The starting design was a nanobody that sat against the transcriptional regulatory protein ZraR, from the Burkholderia cepacia complex, mainly through its third binding loop, CDR3.

Target (possibly a single domain): MRSLGGEAREFASGPAFLASDVVSRTGCLICDLQMPEMDGLEVLAEMEARSLHIPTLLVTAFVSARASERVRASTALCLLEKPIDAQELEGWLARALGYG

Starting nanobody: DVQLVESGGGLVQPGGSLRLSCAASGRTSSAYSMGWFRQAPGKEREFVVAINWDGSTKDAVSLEGRFTISRDNAKNTVYLQINSLRPEDTAVYYCASSRAVAKYPQPSGRFYSYWGQGTLVTVSS

Predicted complex (target, then binder):
Amino acid sequence: MRSLGGEAREFASGPAFLASDVVSRTGCLICDLQMPEMDGLEVLAEMEARSLHIPTLLVTAFVSARASERVRASTALCLLEKPIDAQELEGWLARALGYG
Amino acid sequence: DVQLVESGGGLVQPGGSLRLSCAASGRTSSAYSMGWFRQAPGKEREFVVAINWDGSTKDAVSLEGRFTISRDNAKNTVYLQINSLRPEDTAVYYCASSRAVAKYPQPSGRFYSYWGQGTLVTVSS
Repeated sequence: MRSLGGEAREFASGPAFLASDVVSRTGCLICDLQMPEMDGLEVLAEMEARSLHIPTLLVTAFVSARASERVRASTALCLLEKPIDAQELEGWLARALGYG
Repeated sequence: DVQLVESGGGLVQPGGSLRLSCAASGRTSSAYSMGWFRQAPGKEREFVVAINWDGSTKDAVSLEGRFTISRDNAKNTVYLQINSLRPEDTAVYYCASSRAVAKYPQPSGRFYSYWGQGTLVTVSS
């Protein structure tokens, strides 16, 4: 899990990010869909409960129709399949951070 | 990785119709976002139409609905139906794919990393 704003920060879990001092200044979140303690969609739901509207890119080992439907029902911008294509990541980061 | 081969291009008369095919191979998934782009001689590549996993589509408004995308997941193939062809539709048509799902079909080529070599459509004057 990686938070992007004025600087890049990494977190081992959703709870670690949500408890951190960078939550309120995060411009883009990159988050695995599947994580042991709190999956990426649960992180999104918690941010919504806190009225935090952080642009989020979800990542997964395999893109599927079921995962895609879960992502569309969320506030996430997209779901990227690992290994992440650098060009696609750059495009989504630009969208999330407001460069285009 | 994802490999794309377009086919179906050729010479057509104004007012005619043409169907292009894009066969995907290598790494494939019905969930990947896909689209069609075109490039006329001396011009920049432009968006034509895109399709998401759920069958939702977005087309370029300037093309007035004359271009329709469809997908056959059993064949890993995406199609472009071009109707009411005009001389300005003369271009090389490219199929494009990502290994991602956007929430909505994306009209920008920056979101597609895999491209075919293109198929030429010529509309006679």

Residues are numbered sequentially along each chain, not by an antibody scheme. All structures and outcomes here were computed, and none was tested by experiment.

The binder's V101 and K103 paired backbone to backbone with target L79 and L77, along a strand edge. Later CDR3 residues covered the target helix carrying E88, G91, W92 and R95. From the other loops, R27 and Y32 reached target E81, while W53 and D54 met target R72. Below, mutated residues always belong to the binder, and their contact partners to the target.

## Trial 1: S108E/Y114K

S108 had no steady contact, and Y114 hydrogen-bonded to target D85. With S108E/Y114K, predicted affinity rose, and this became the running best. E108 formed a salt bridge with R95, while K114 made no lasting contact. Pairing an acid with that arginine plausibly outweighed the lost bond, though neither mutation was tried alone.

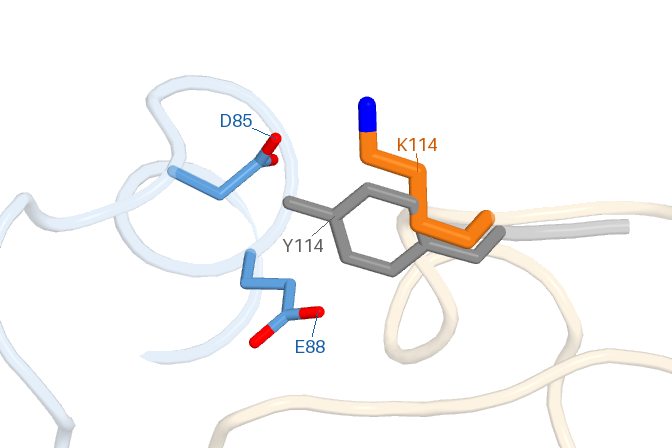
Y114K near target D85 and E88, with the old side chain gray, the new one orange and target residues blue. These views use one predicted model apiece and draw its polar contacts as dashes; the text counts only contacts that most of the models share.

## Trial 2: R99K/S113K

R99 hydrogen-bonded with target E81, P83 and E88, largely through backbone atoms, and S113 nestled against D85 and E88, bonding to the latter. Checked in silico, R99K/S113K looked like a large downgrade. The lysines formed salt bridges, K99 with E81 and K113 with E88, but the binder's S98 lost its bond to E88. The new charge pairs apparently could not replace the close hydrogen bonding.

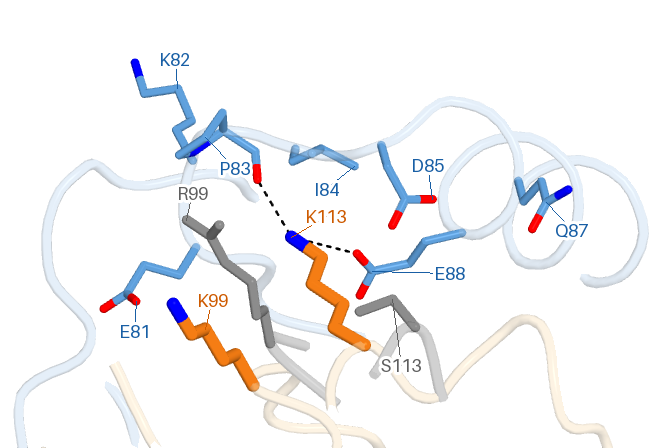
R99K/S113K with target E81, P83, D85 and E88.

## Trial 3: Q106E/F111D

Q106 lay on target W92 and hydrogen-bonded to R95, while F111 covered G91, W92 and R95. For the Q106E/F111D variant, predicted binding deteriorated. D111 took over the salt bridge to R95 from the binder's E108, and neither new acid rested on W92. The likely cost was uncovering a nonpolar surface to reach an arginine that already had a partner.

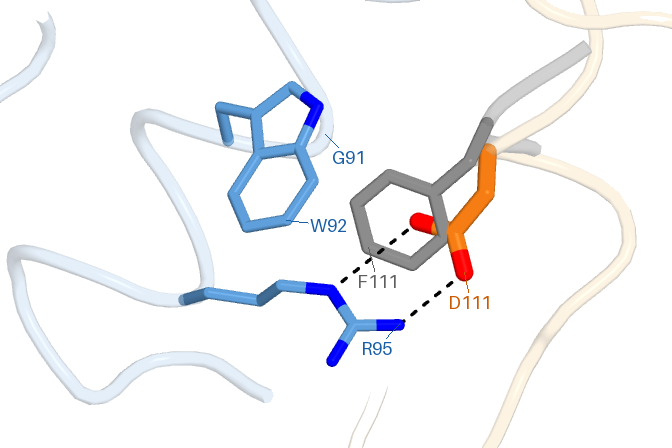
F111D with target G91, W92 and R95.

## Trial 4: S98L/Y112H

S98 hydrogen-bonded to target E88, and the backbone of Y112 to Q87. Once S98L/Y112H was introduced, computed affinity fell sharply. H112 kept the backbone bond, but L98 only grazed E88 and W92. Leucine cannot donate a side-chain hydrogen bond to a carboxylate, which may account for part of the loss.

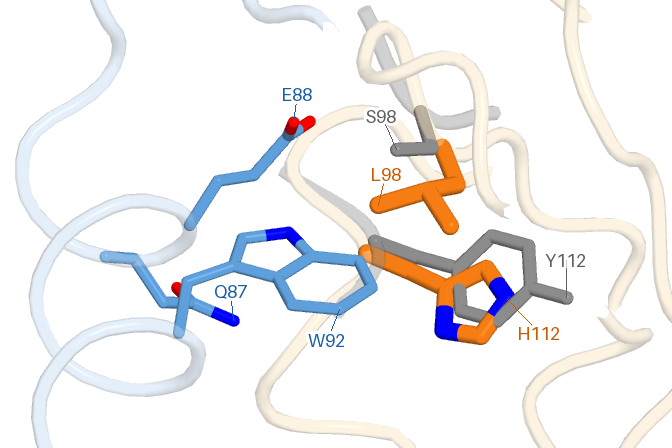
S98L/Y112H with target Q87, E88 and W92.

## Trial 5: Q106I/F111H

Q106 and F111 both touched target W92 and R95. In the model, Q106I/F111H looked like a downgrade. H111 still covered G91 and W92 and hydrogen-bonded to the latter, but I106 hardly reached W92. Both positions lost R95, suggesting a looser hold on this helix.

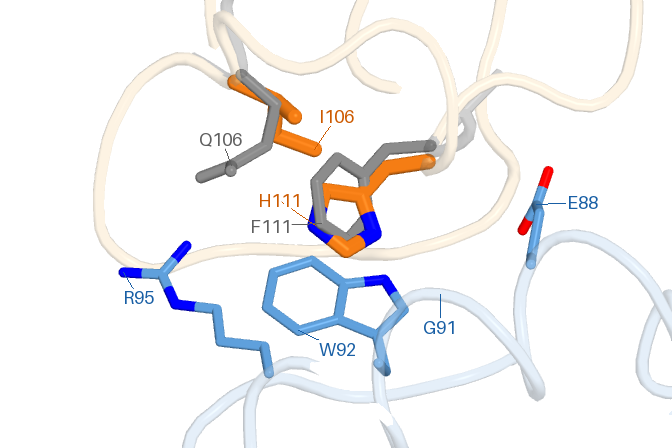
Q106I/F111H with target G91, W92 and R95.

## Trial 6: G109S/R110K

G109 just brushed target Q87. R110 bonded to Q87 and to the target's terminal G100, and sat near the like-charged R95. For G109S/R110K, predicted binding was essentially unchanged. S109 stayed marginal, and K110 kept its backbone bond to Q87 while settling against G91. The arginine side chain seemed dispensable.

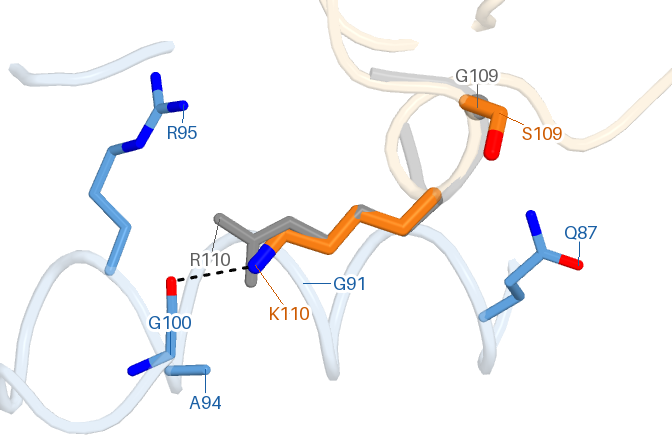
G109S/R110K with target Q87, G91, R95 and G100.

## Trial 7: Y32E/S97P

Y32 lay against target E81 and hydrogen-bonded to it, whereas S97 scarcely met E88. With Y32E/S97P, modelled affinity dropped. E32 formed a salt bridge with R72 instead, P97 remained peripheral, and the binder's A31 and W53 lost packing contacts. An acid near E81, or a proline constraining the base of CDR3, may have shifted the loops.

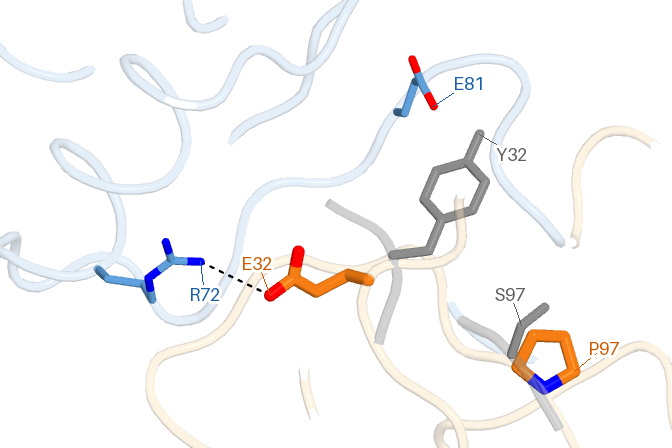
Y32E/S97P with target R72 and E81.

## Trial 8: A100R/S113N

The binder's A100 touched target W92 and bonded through its backbone to E88, while S113 sat against D85 and E88. Computationally, A100R/S113N looked like a severe downgrade. No reliable bound arrangement emerged, so there were no new contacts to interpret. Arginine may have been too large for the alanine's space, but this pair could not establish that.

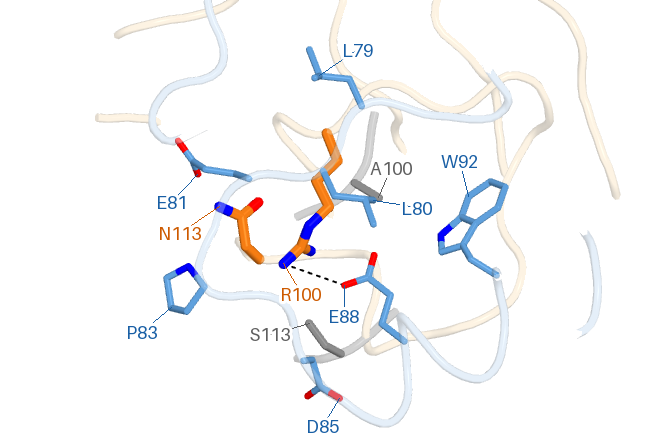
A100R/S113N with target L80, D85, E88 and W92.

## Trial 9: V101I/R110Q

V101 touched target V63 and S68 and paired with the L79 backbone, while R110 bonded to Q87 and G100. For V101I/R110Q, binding was expected to stay about the same. I101 reproduced the valine's contacts, and Q110 retained the backbone bond to Q87. Position 110 evidently did not need a positive charge.

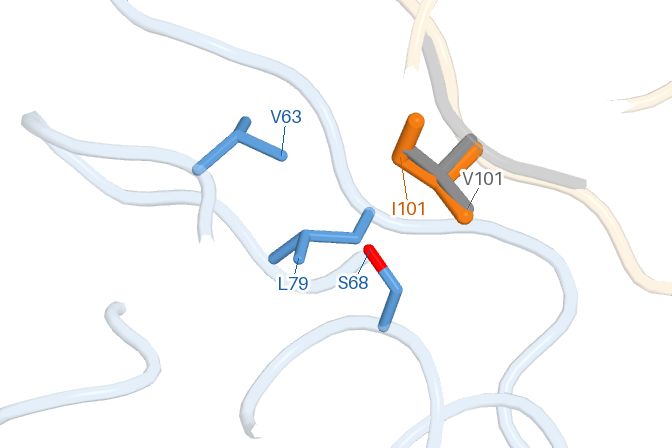
V101I with target V63, S68 and L79.

## Trial 10: V101L/K103R

V101 lay along target L79, touching V63 and S68, and K103 leaned on R72 and hydrogen-bonded to the S74 backbone. Through V101L/K103R, predicted affinity increased, and both mutations joined the running best. L101 kept V63 and the L79 pairing. R103 bonded to the backbones of R72 and S74 and restored the L77 pairing, absent since trial 1. Arginine's several hydrogen-bond donors probably suited these backbone carbonyls, although leucine may also have contributed.

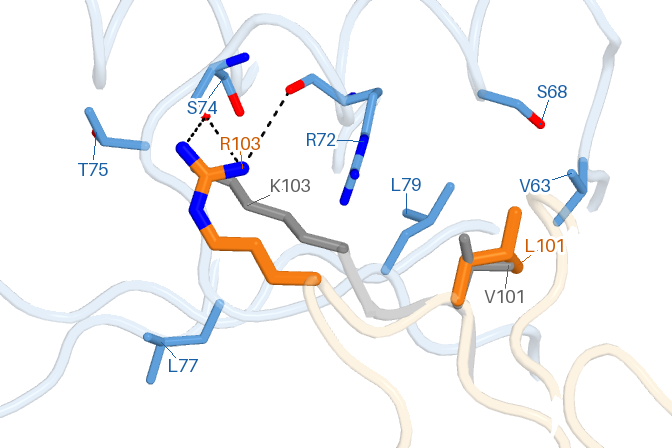
V101L/K103R with target V63, R72, S74, L77 and L79.

## Trial 11: S98Y/S113R

Both serines hydrogen-bonded to target E88, and S113 also touched D85. Checked in silico, S98Y/S113R looked far weaker. R113 formed a salt bridge with D85, but Y98 made little contact, and the binder's Y32 came away from V63 and E81. With both bonds to E88 gone, the bulkier residues seemed to fit this acidic patch poorly.

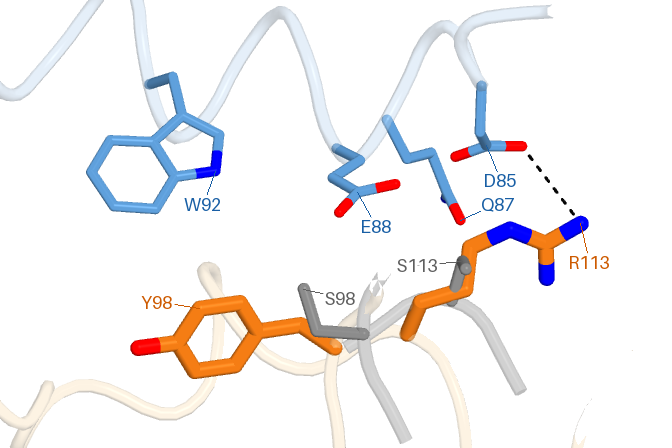
S98Y/S113R with target D85, E88 and W92.

## Trial 12: Q106F/S113K

Q106 spanned target W92 and R95, and S113 lay against D85 and E88. For Q106F/S113K, computed binding deteriorated markedly. F106 kept W92 but lost the hydrogen bond to R95. K113 formed salt bridges with both acids, while the binder's Y32 and W53 shed contacts. The long lysine may have pushed the binder out of position.

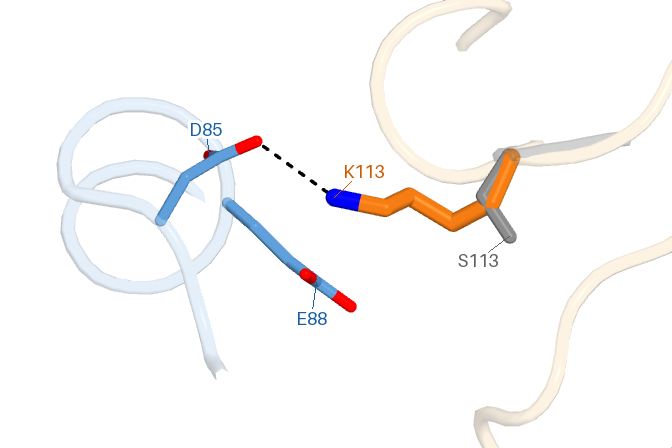
S113K with target D85 and E88, the old binder superimposed on the new pose.

## Trial 13: R103L/F111E

R103 bonded to the backbones of target R72, S74 and L77, and F111 covered G91, W92 and R95. With R103L/F111E, predicted affinity fell steeply. L103 kept the L77 pairing and touched V71 and R72, but had no side-chain donors for the carbonyls. E111 placed a charge against G91 and W92. Either mismatch could have been responsible.

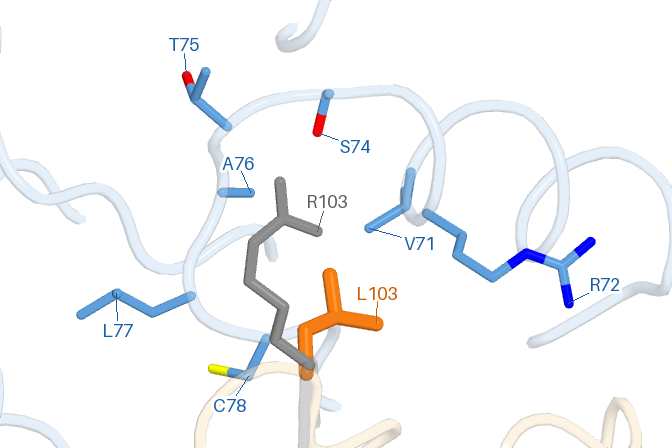
R103L with target V71, R72, S74 and L77.

## Trial 14: Q106F/R110D

Q106 contacted target W92 and R95, while R110 bonded to Q87 and G100 close to R95. In the model, Q106F/R110D looked like a step down. F106 retained only W92, D110 retained only the backbone bond to Q87, and the binder's R103 lost its L77 pairing. Since position 110 had tolerated other residues, the missing glutamine bond was the likelier cause, though aspartate was never tested separately.

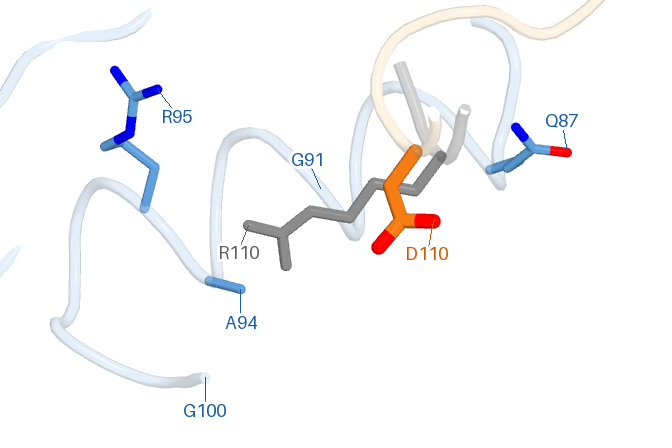
R110D with target Q87, R95 and G100.

## Trial 15: L101V/S113K

L101 touched target V63 and paired with L79, and S113 sat against D85 and E88. For L101V/S113K, binding was predicted to weaken. V101 kept the pairing and touched S68 and R72. K113 formed a salt bridge with E88, but the binder's D54 lost its bridge to R72. Once again, lysine at 113 came with lost contacts elsewhere, hinting at a poor fit, though undoing the leucine may also have mattered.

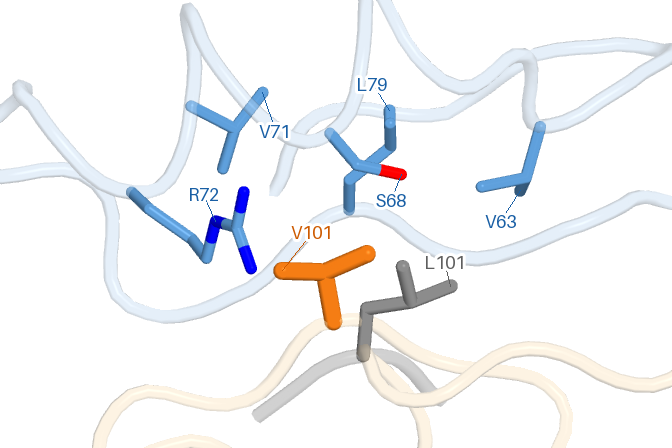
L101V with target V63, S68, R72 and L79.

## Trial 16: F111I/S113N

F111 covered target G91, W92 and R95, while S113 touched D85 and hydrogen-bonded to E88. With F111I/S113N, modelled affinity rose, making this the running best. I111 still covered G91 and W92, and N113 only skimmed E88. The binder's R99 gained a salt bridge to E88 and its A100 reached L80, although Y32 let go of E81. CDR3 may have settled more snugly, but the credit could not be divided. Asparagine's acceptance here also cast suspicion on A100R in trial 8.

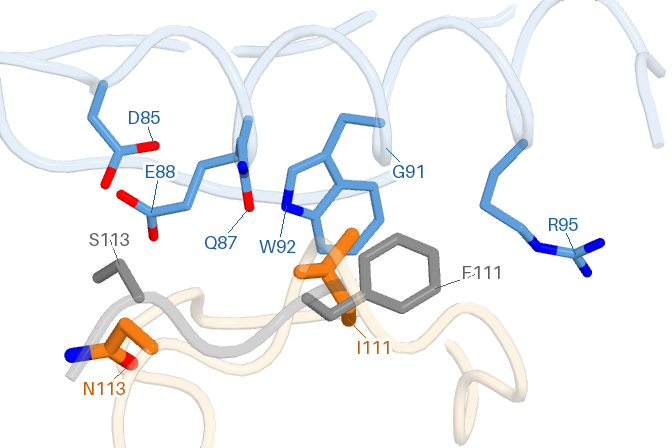
F111I/S113N with target D85, E88, G91 and W92.

## Trial 17: W53Q/R103A

W53 rested on target R72, while R103 bonded to the S74 backbone, touched T75 and paired with L77. Checked in silico, W53Q/R103A looked like a major downgrade. Q53 hardly reached R72, and A103 held only L77. Losing both the aromatic face against arginine and the bond to S74 probably loosened this end of the interface.

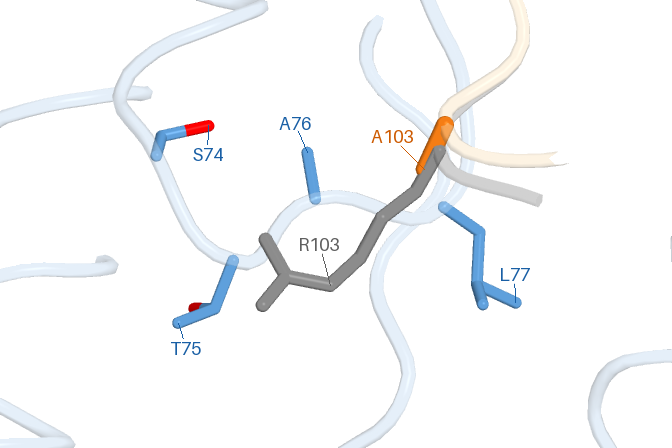
R103A with target S74, T75 and L77.

## The final design

The best design came from trial 16 and carried V101L/K103R/S108E/F111I/S113N/Y114K. It was predicted to bind far better than the start, with a confidently modelled interface.

Final nanobody: DVQLVESGGGLVQPGGSLRLSCAASGRTSSAYSMGWFRQAPGKEREFVVAINWDGSTKDAVSLEGRFTISRDNAKNTVYLQINSLRPEDTAVYYCASSRALARYPQPEGRIYNKWGQGTLVTVSS

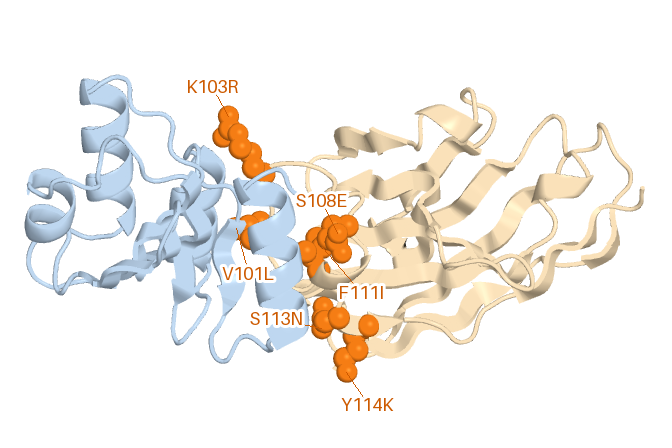
The final complex, with the target pale blue, the binder pale orange and side chains that differ from the start as orange spheres.

## What the target wants

Because mutations came in pairs, preferences at single positions are inferences. The predictions favored a CDR3 whose positions 101 and 103 pair with the backbone of target L79 and L77. They favored an aliphatic residue at 101, leucine in the best design, and arginine at 103 to bond with the target backbone around S74. Outside CDR3, the binder's W53 remained against target R72.

On the target helix, the models favored nonpolar cover for G91 and W92, supplied by the binder's A100, A102 and I111. Target R95 was best served by glutamine at 106 and glutamate at 108, and target E88 by arginine at 99 with small polar residues at 98 and 113. Position 110 accepted lysine or glutamine.

The predictions disfavored bulk at 98 or 100, lysine or arginine at 113, acids at 111, and replacing Q106 or R103. A new salt bridge often accompanied weaker predicted binding when existing packing or hydrogen bonds were lost with it.